Researcher: The target is a STAS/SEC14 domain-containing protein from Cytophagales, possibly a single domain of it: MKNDKSEFMEVVFHKTSKTLELIWLEKTLRLSDRLFRQELKKQTQWVKEHHPTNILIDATQFVFPIAPPTQTWINDQIHCAFTKAGIGKIGILKSIEFISQLSIEQTIEANTQPGLKLKIFEARQTAFDWLMA

The starting nanobody, numbered sequentially along its chain, is: QVQLQESGGGLVQAGGSLRLSCAASGSDLRFFAFGWYRQAPGKEREQVAGITSRGRTAYADSVKGRFTISRDNDTVYLQMNSLKPEDTAVYYCAAFDYSPTRRRARQVYWGQGTQVTVSS

The two are predicted to dock like this:
């Protein structure tokens, strides 16, 4: 993908820290499960293009509760792909919407990929500090 | 398709307790999550508590430790202890349909609301 963006996300690659920052947008109100899965597949392509070691996900505007079957699919397809691409840490900024945030937490808890650490934060700087540690 | 009916509101003195109920009716609630929201006069509606289909819960900081959300089949509860005057509001139940159907975007169903008034 020659442009690092989508209708639902902005993407920033931080070369010095080797961190891919993925920013969910308010338009996530319009997601369906199918569109959400398509967006996550785009994330795996951006990882292949930029070769980050860390991911920072800004989920503050993410208002799409992830259904349990999709949480399993994320572990099997997306987290697996991240691990194969050398991702070690994913920091996630907490969603402002409770049900969406709980579904993110459940997705993290369902992770079975060894060597992949996922953690939720309230502040961007705290997340970055953890990613660099 | 999904209908929600709140009950259990009323007038209570500060420090008292109330238990709100939300009866949900519909065909298949397996993937539904539920939440309690409240709106005080002149304010925007705010989240109070949420519960996923698998029972994971979340709470607003202002009610953490005092309120407990739970569910029993098609009924969702909000146990409200140590009530304060700032808890005065209309409380709404919401149901979030995340069934894996590709025909519709996320559906949210709302109840009619139940008044909670906490006097000093």
């Amino acid at each position: 993908m020659k442009n690092d963006k989508s209708e639902f996300m902005e993407v920033v690659f931080h070369k010095t820290s080797k961190t891919l920052e993925l920013i969910w947008l308010e338009k996530t109100l319009r997601l369906s499960d199918r569109l959400f899965r398509q967006e996550l597949k785009k994330q795996t392509q951006w990882v292949k293009e930029h070769h980050p070691t860390n991911i920072l996900i800004d989920a503050t505007q993410f208002v799409f509760p992830i259904a349990p079957p999709t949480q399993t699919w994320i572990n099997d397809q997306i987290h697996c792909a991240f691990t194969k691409a050398g991702i070690g840490k994913i920091g996630i900024l907490k969603s402002i919407e409770f049900i969406s945030q709980l579904s993110i937490e459940q997705t993290i808890e369902a992770n079975t990929q060894p060597g992949l650490k996922l953690k939720i934060f309230e502040a961007r700087q705290t997340a970055f500090d953890w990613l660099m540690a | 398709q999904v209908q929600l009916q709140e009950s259990g509101g009323g007038l209570v003195q500060a420090g008292g307790s109330l238990r709100l109920s939300c009866a949900a009716s519909g065909s298949d609630l397996r993937f539904f999550a539920f939440g309690w929201y409240r709106q005080a006069p002149g304010k925007e509606r705010e989240q109070v508590a949420g519960i996923t289909s698998r029972g994971r819960t979340a709470y607003a900081d202002s009610v953490k430790g005092r309120f407990t959300i739970s569910r029993d089949n098609d009924t969702v509860y909000l146990q409200m202890n140590s009530l304060k005057p700032e808890d005065t509001a209309v409380y709404y139940c919401a149901a979030f349909d995340y069934s894996p159907t590709r025909r519709r975007a996320r559906q949210v169903y709302w109840g009619q609301g139940t008044q909670v008034t906490v006097s000093s």

Modeller: All structures and binding effects here are computed estimates, untested by experiment.

Researcher: The first round is G to Y at position 50, in CDR2, where the glycine grazes target F98, I99 and L102. What happens?

Modeller: It ranks far lower than the starting design, which remains the incumbent. No reliable binding pose emerges, probably because an aromatic ring has no room against that hydrophobic helix.

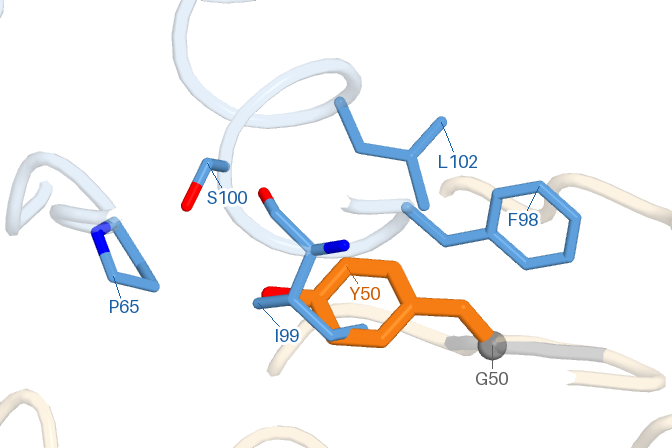
G to Y at position 50, overlaid on the incumbent's pose near target F98, I99 and L102, with the old side chain gray, the new orange and the target blue. Only one of the repeated predictions is pictured each time, with dashes for its possible hydrogen bonds; the description keeps to bonds found in a majority of the models.

Researcher: Next come R to P at position 54 in CDR2, and Y to Q at 98 and R to H at 102 in CDR3. R54 hydrogen-bonds to target Q71, Y98 rests on target P65 and I99, and R102 has no stable partner.

Modeller: The ranking is essentially unchanged, so the incumbent stays. Binder P54 brushes target Q106, and H102 brushes target R34. Binder Q98 keeps target P65 and hydrogen-bonds to the I66 backbone, perhaps offsetting the lost packing.

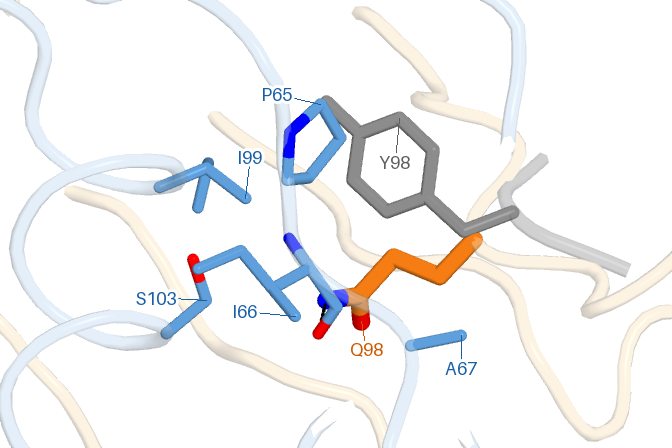
Y to Q at position 98, with target P65, I66 and I99.

Researcher: What about T to S at position 52 with R to G at 54? T52 lies against target L102 and Q106, hydrogen-bonding to the latter, and R54 bonds to target Q71.

Modeller: That comes out about level and is set aside. Binder S52 holds only target L102, and G54 skims target Q106. Binder Y98 gains a hydrogen bond to the target's I99 backbone and packing on S103, which may compensate.

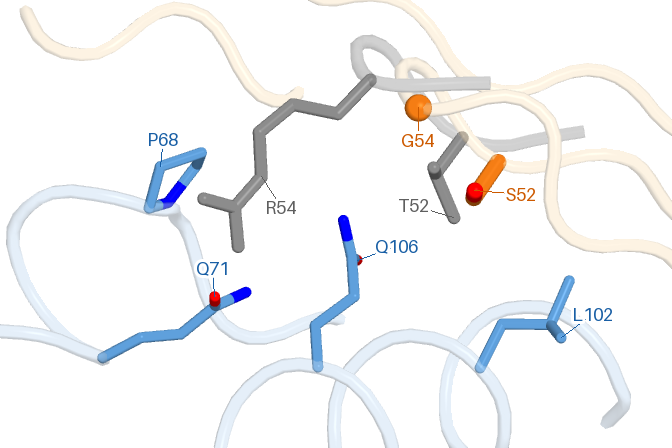
T to S at position 52 and R to G at 54, with target Q71, L102 and Q106.

Researcher: Now A to M at position 33, in CDR1, and T to W at 52. A33 sits on target I99, and T52 on target L102 and Q106.

Modeller: The pair ranks far below the incumbent, with no dependable pose. Both mutations add bulk against the same helix, so crowding is plausible, though either could be responsible.

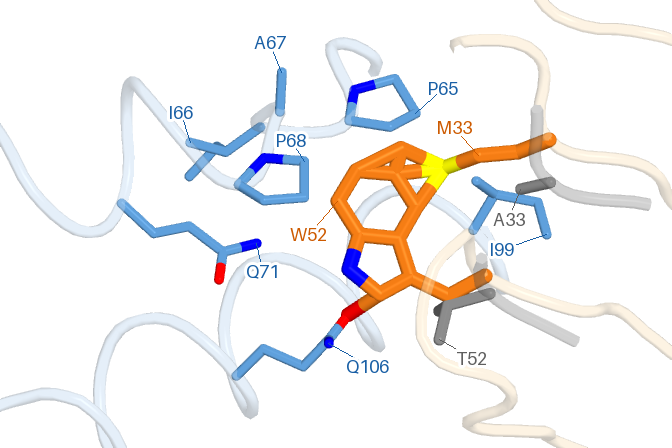
A to M at position 33 and T to W at 52, with target P68, I99 and Q106.

Researcher: And R to D at position 54 alone, replacing the arginine that bonds to target Q71?

Modeller: It roughly ties, and the incumbent stands. Binder D54 hydrogen-bonds to target Q106 instead. With proline, glycine and aspartate all tolerated, the arginine's bond seems dispensable.

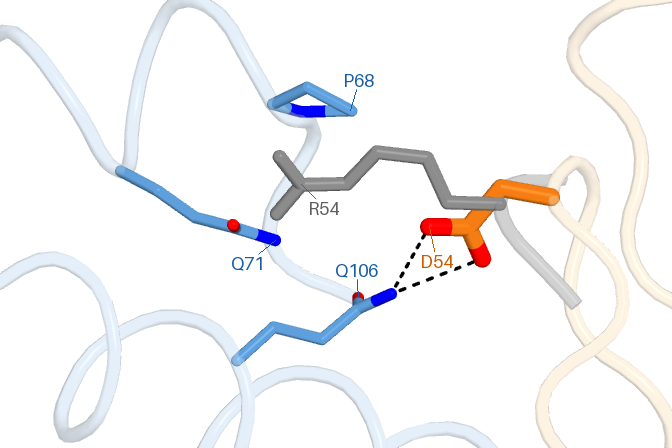
R to D at position 54, with target Q71 and Q106.

Researcher: Then S to M at position 53 and T to V at 57, both in CDR2. The serine lightly touches target P68, and the threonine target L102.

Modeller: The rank hardly moves, so neither is kept. Binder M53 packs against target P68, while V57 still only grazes target L102. The extra packing brings no evident gain.

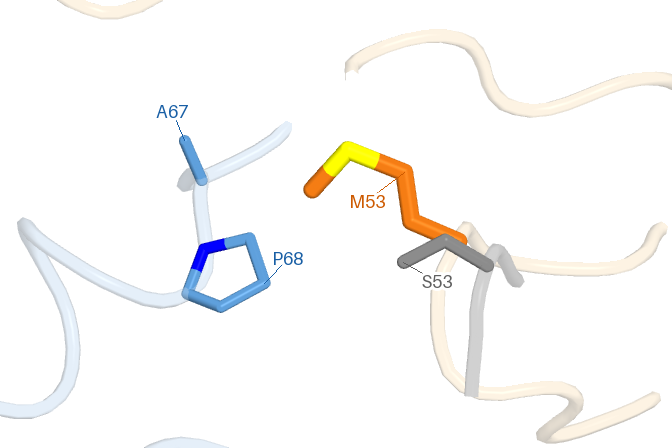
S to M at position 53, with target A67 and P68.

Researcher: How does T to E at position 57 fare with R to K at 106, in CDR3? T57 skims target L102, while R106 lies on target P65 and hydrogen-bonds to the V63 backbone.

Modeller: It ranks lower, and its pose is uncertain. Glutamate may suit the leucine's surroundings poorly, or lysine may not reproduce arginine's contacts; this round cannot separate them.

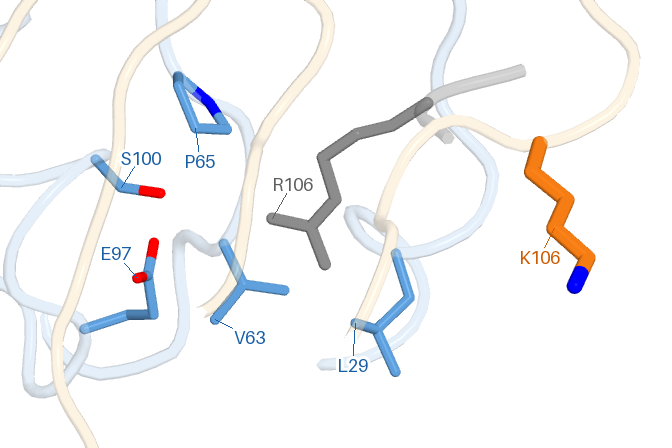
R to K at position 106, overlaid on the incumbent's pose near target V63, P65 and E97.

Researcher: Next are G to M at position 50 and S to R at 53. G50 just reaches target F98, I99 and L102, and S53 target P68.

Modeller: This variant ranks far lower and finds no convincing pose. Together with the tyrosine result, it suggests little space at binder position 50, though the arginine may contribute.

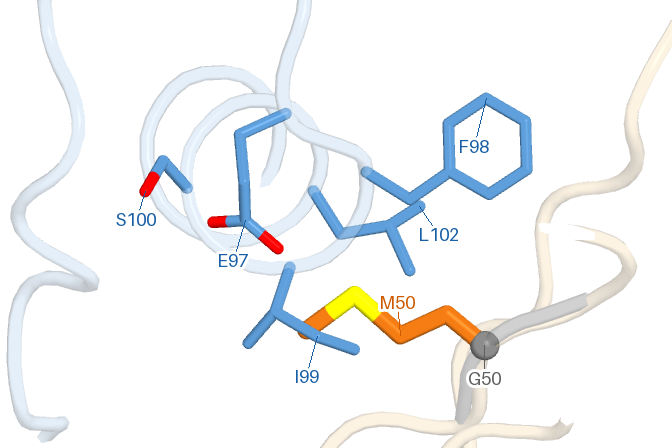
G to M at position 50, overlaid on the incumbent's pose near target F98, I99 and L102.

Researcher: What of I to E at position 51 with T to L at 52? I51, in CDR2, grazes target I99, and T52 has its packing on target L102 and its bond to Q106.

Modeller: They rank far higher and become the incumbent. Binder L52 spans target L102, S103 and Q106, while E51 only brushes target I99 and L102. The binder's S53 backbone now hydrogen-bonds to target Q106, and binder Y98 packs against target I66. Leucine's fuller coverage of the helix is a plausible reason, but neither mutation is isolated.

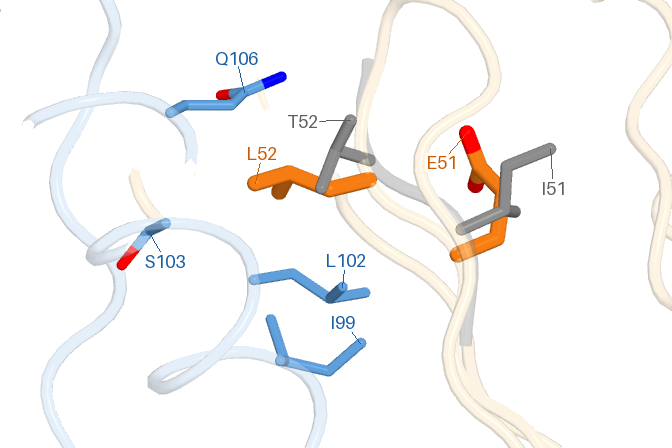
I to E at position 51 and T to L at 52, with target I99, L102, S103 and Q106.

Researcher: In CDR3, take P to S at position 100 and R to P at 106. P100 rests on target A67 and P69. R106 bonds to the target's V63 backbone and now forms a salt bridge with E97.

Modeller: Here the design ranks lower and is dropped. Binder S100 keeps only target P69, and P106 lies on target F64 and P65. Binder F31 loses target P68, and binder R103 approaches the like-charged target R34. Lost packing, repulsion and the missing salt bridge could all contribute.

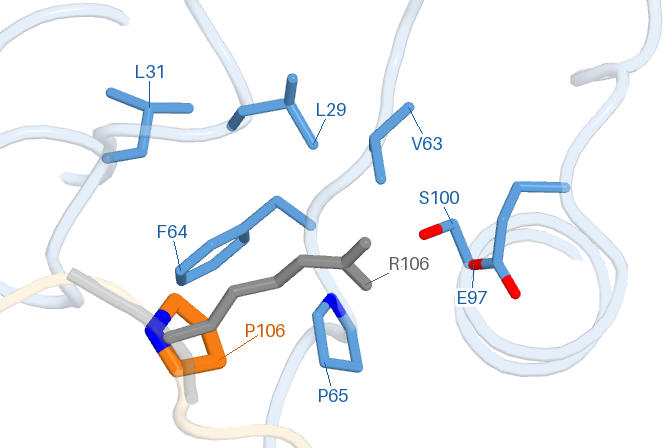
R to P at position 106, with target V63, F64, P65 and E97.

Researcher: And F to R at position 96 alone? That CDR3 phenylalanine leans on target I99.

Modeller: It ranks far lower, without a trustworthy pose. It removes a hydrophobic contact and adds positive charge to an arginine-rich loop, where binder R106 already pairs with target E97. That may be costly in this setting.

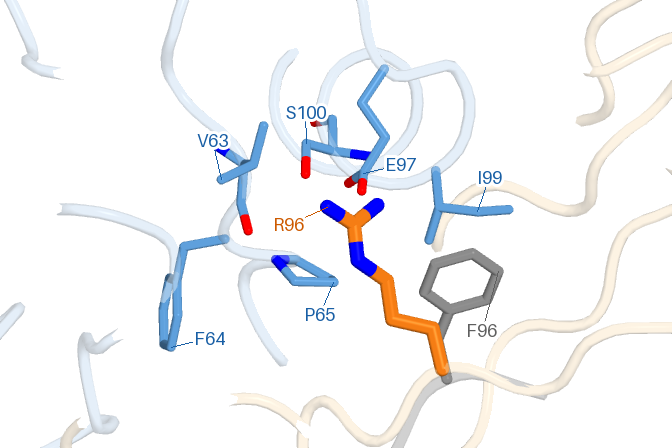
F to R at position 96, overlaid on the incumbent's pose near target P65, E97 and I99.

Researcher: Next is R to D at position 103, in CDR3, where the arginine makes glancing contact with target S32.

Modeller: This one ranks higher and takes over as incumbent. Binder D103 hydrogen-bonds to target S32, and both packs against and salt-bridges to target R34. Complementing that positive charge probably explains the gain, even though binder R106 loses its bond to target V63.

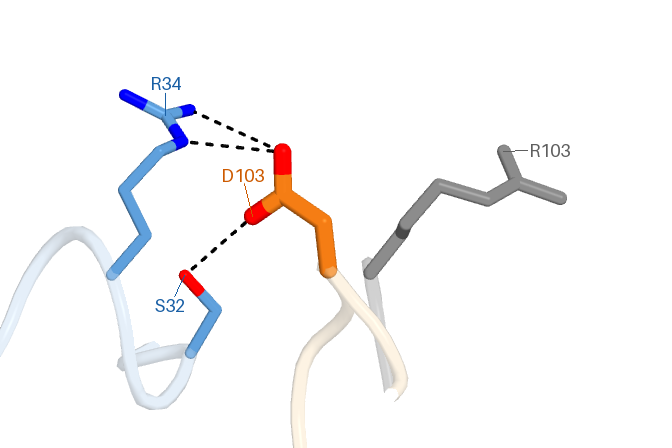
R to D at position 103, with target S32 and R34.

Researcher: Now S to Q at position 53, A to Y at 58 and F to M at 96. The S53 backbone bonds to target Q106, A58 in CDR2 sits against target F98 and L102, and F96 against target I99.

Modeller: The trio ranks far lower, and no pose is well supported. Tyrosine may overfill the alanine's space, but the other mutations cannot be excluded.

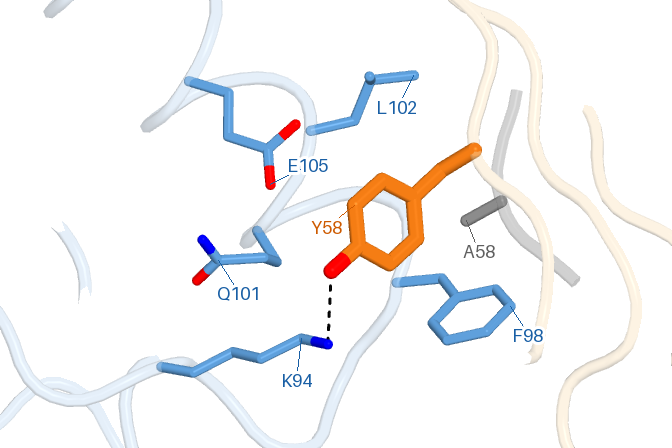
A to Y at position 58, with target F98, L102 and E105.

Researcher: What about F to R at position 96 with R to P at 102? F96 contacts target I99, and R102 has no lasting contact.

Modeller: That ranks far below the incumbent, again lacking a reliable pose. Binder R106 is still present, so the two arginines may be competing near target E97. The proline's role is unclear.

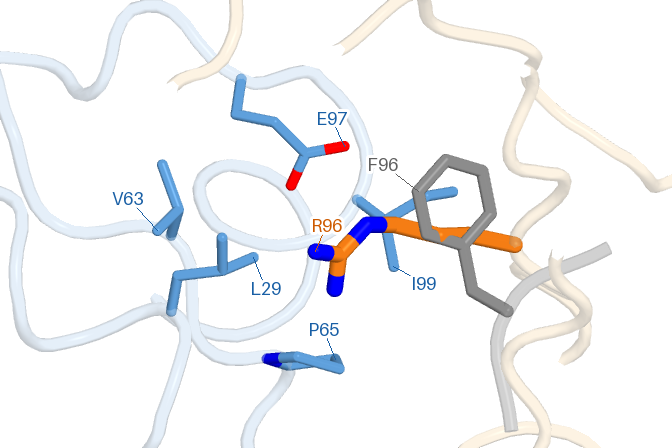
F to R at position 96, with target P65, E97 and I99.

Researcher: Then F to R at position 96, R to E at 104 and R to P at 106. F96 lies on target I99, R104 grazes target L31 and S32, and R106 packs on target P65 and pairs with E97.

Modeller: The combination ranks higher, making it the incumbent. Binder R96 takes over the salt bridge to target E97 and rests on P65, while binder P106 covers target F64 and P65. Binder E104 only skims target L31, S32 and D33. The mutations at 96 and 106 each appeared in lower-ranked designs, so they may depend on each other: one vacates the site and the other restores the charge pair. The glutamate could also help by reducing the loop's positive charge.

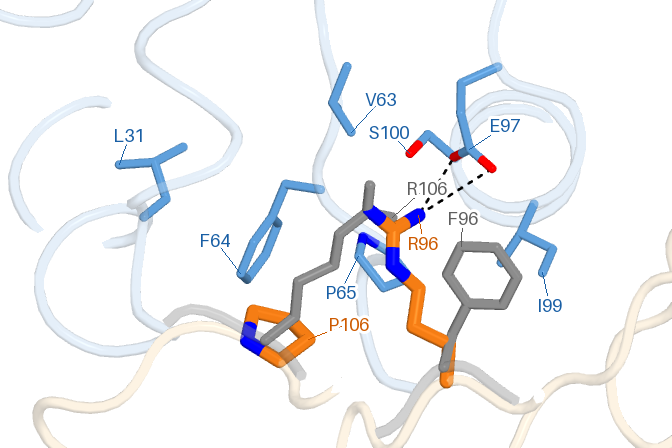
F to R at position 96 and R to P at 106, with target F64, P65, E97 and I99.

Researcher: How about S to N at position 53 and A to P at 105? S53 now only brushes target Q106, and A105, in CDR3, packs against target R30.

Modeller: Ranking higher, this pair is carried forward. Binder N53 hydrogen-bonds to target Q106, and P105 lies across target R30 and L31. The added bond, broader packing or a stiffer loop could each help.

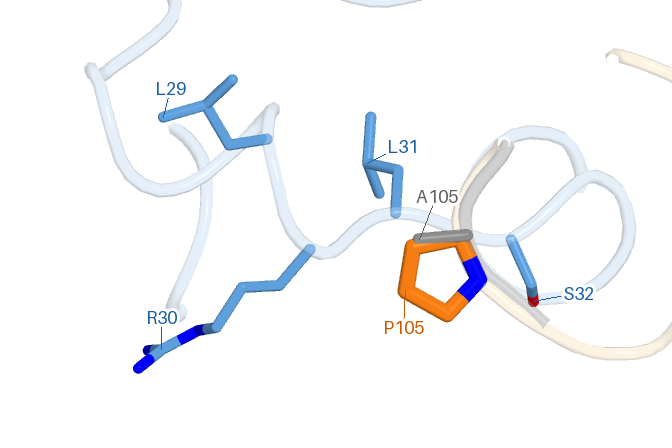
A to P at position 105, with target R30 and L31.

Researcher: Take F to L at position 31, in CDR1, and A to P at 58. F31 covers target A67, P68 and P69, and A58 meets target F98 and L102.

Modeller: The result ranks far lower. Binder L31 reaches only target P68, while P58 retains the alanine's partners. Binder N53 loses its bond to target Q106, which the binder's R54 backbone picks up. Binder R56 loses target Q106 and its salt bridge to E109, settling against E105 and near the like-charged K94. Reduced coverage of the target's prolines or a distorted CDR2 could be responsible.

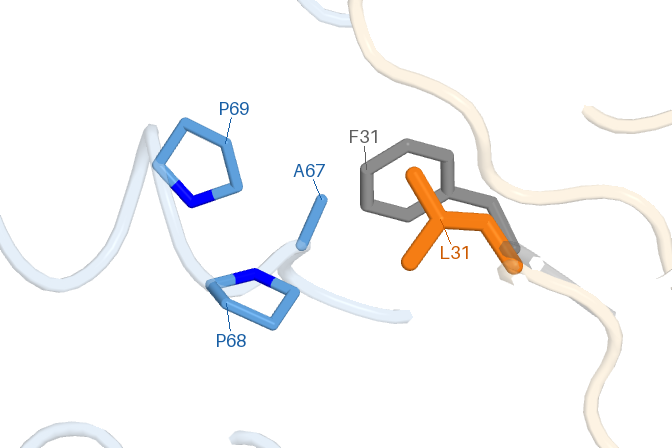
F to L at position 31, with target A67, P68 and P69.

Researcher: Which design is best overall?

Modeller: The one from round 16, which ranks far higher than the start and has a confidently predicted interface. It carries E51, L52, N53, R96, D103, E104, P105 and P106: QVQLQESGGGLVQAGGSLRLSCAASGSDLRFFAFGWYRQAPGKEREQVAGELNRGRTAYADSVKGRFTISRDNDTVYLQMNSLKPEDTAVYYCAARDYSPTRDEPPQVYWGQGTQVTVSS

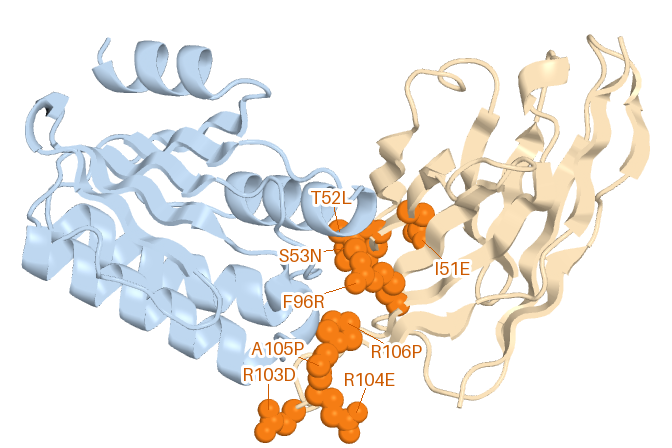
The final complex, with the target pale blue, the binder pale orange and side chains that differ from the start as orange spheres.

Researcher: What does this target want from a binder?

Modeller: The predictions favor a close hydrophobic fit along the target helix bearing F98, I99 and L102, with small residues at binder positions 33, 50 and 58 and leucine at 52. Framework Q47, never varied, hydrogen-bonds to the target backbone at I96 and F98. Binder F31, Y98, P100 and P106 cover the target's proline-rich stretch from F64 to P69, and binder P105 covers target R30 and L31.

Around that core, they favor matched polar partners: binder D103 for target R34, N53 for target Q106, R56 for target E105 and E109, and R96 for target E97, the last only in the design that also replaces the arginines at 104 and 106. Binder position 54 is permissive. They disfavor bulk at binder position 50 and a positive charge facing target R34. Less certainly, since those mutations came in groups, they argue against enlarging binder positions 33 or 58 and against shrinking the aromatic ring at 31.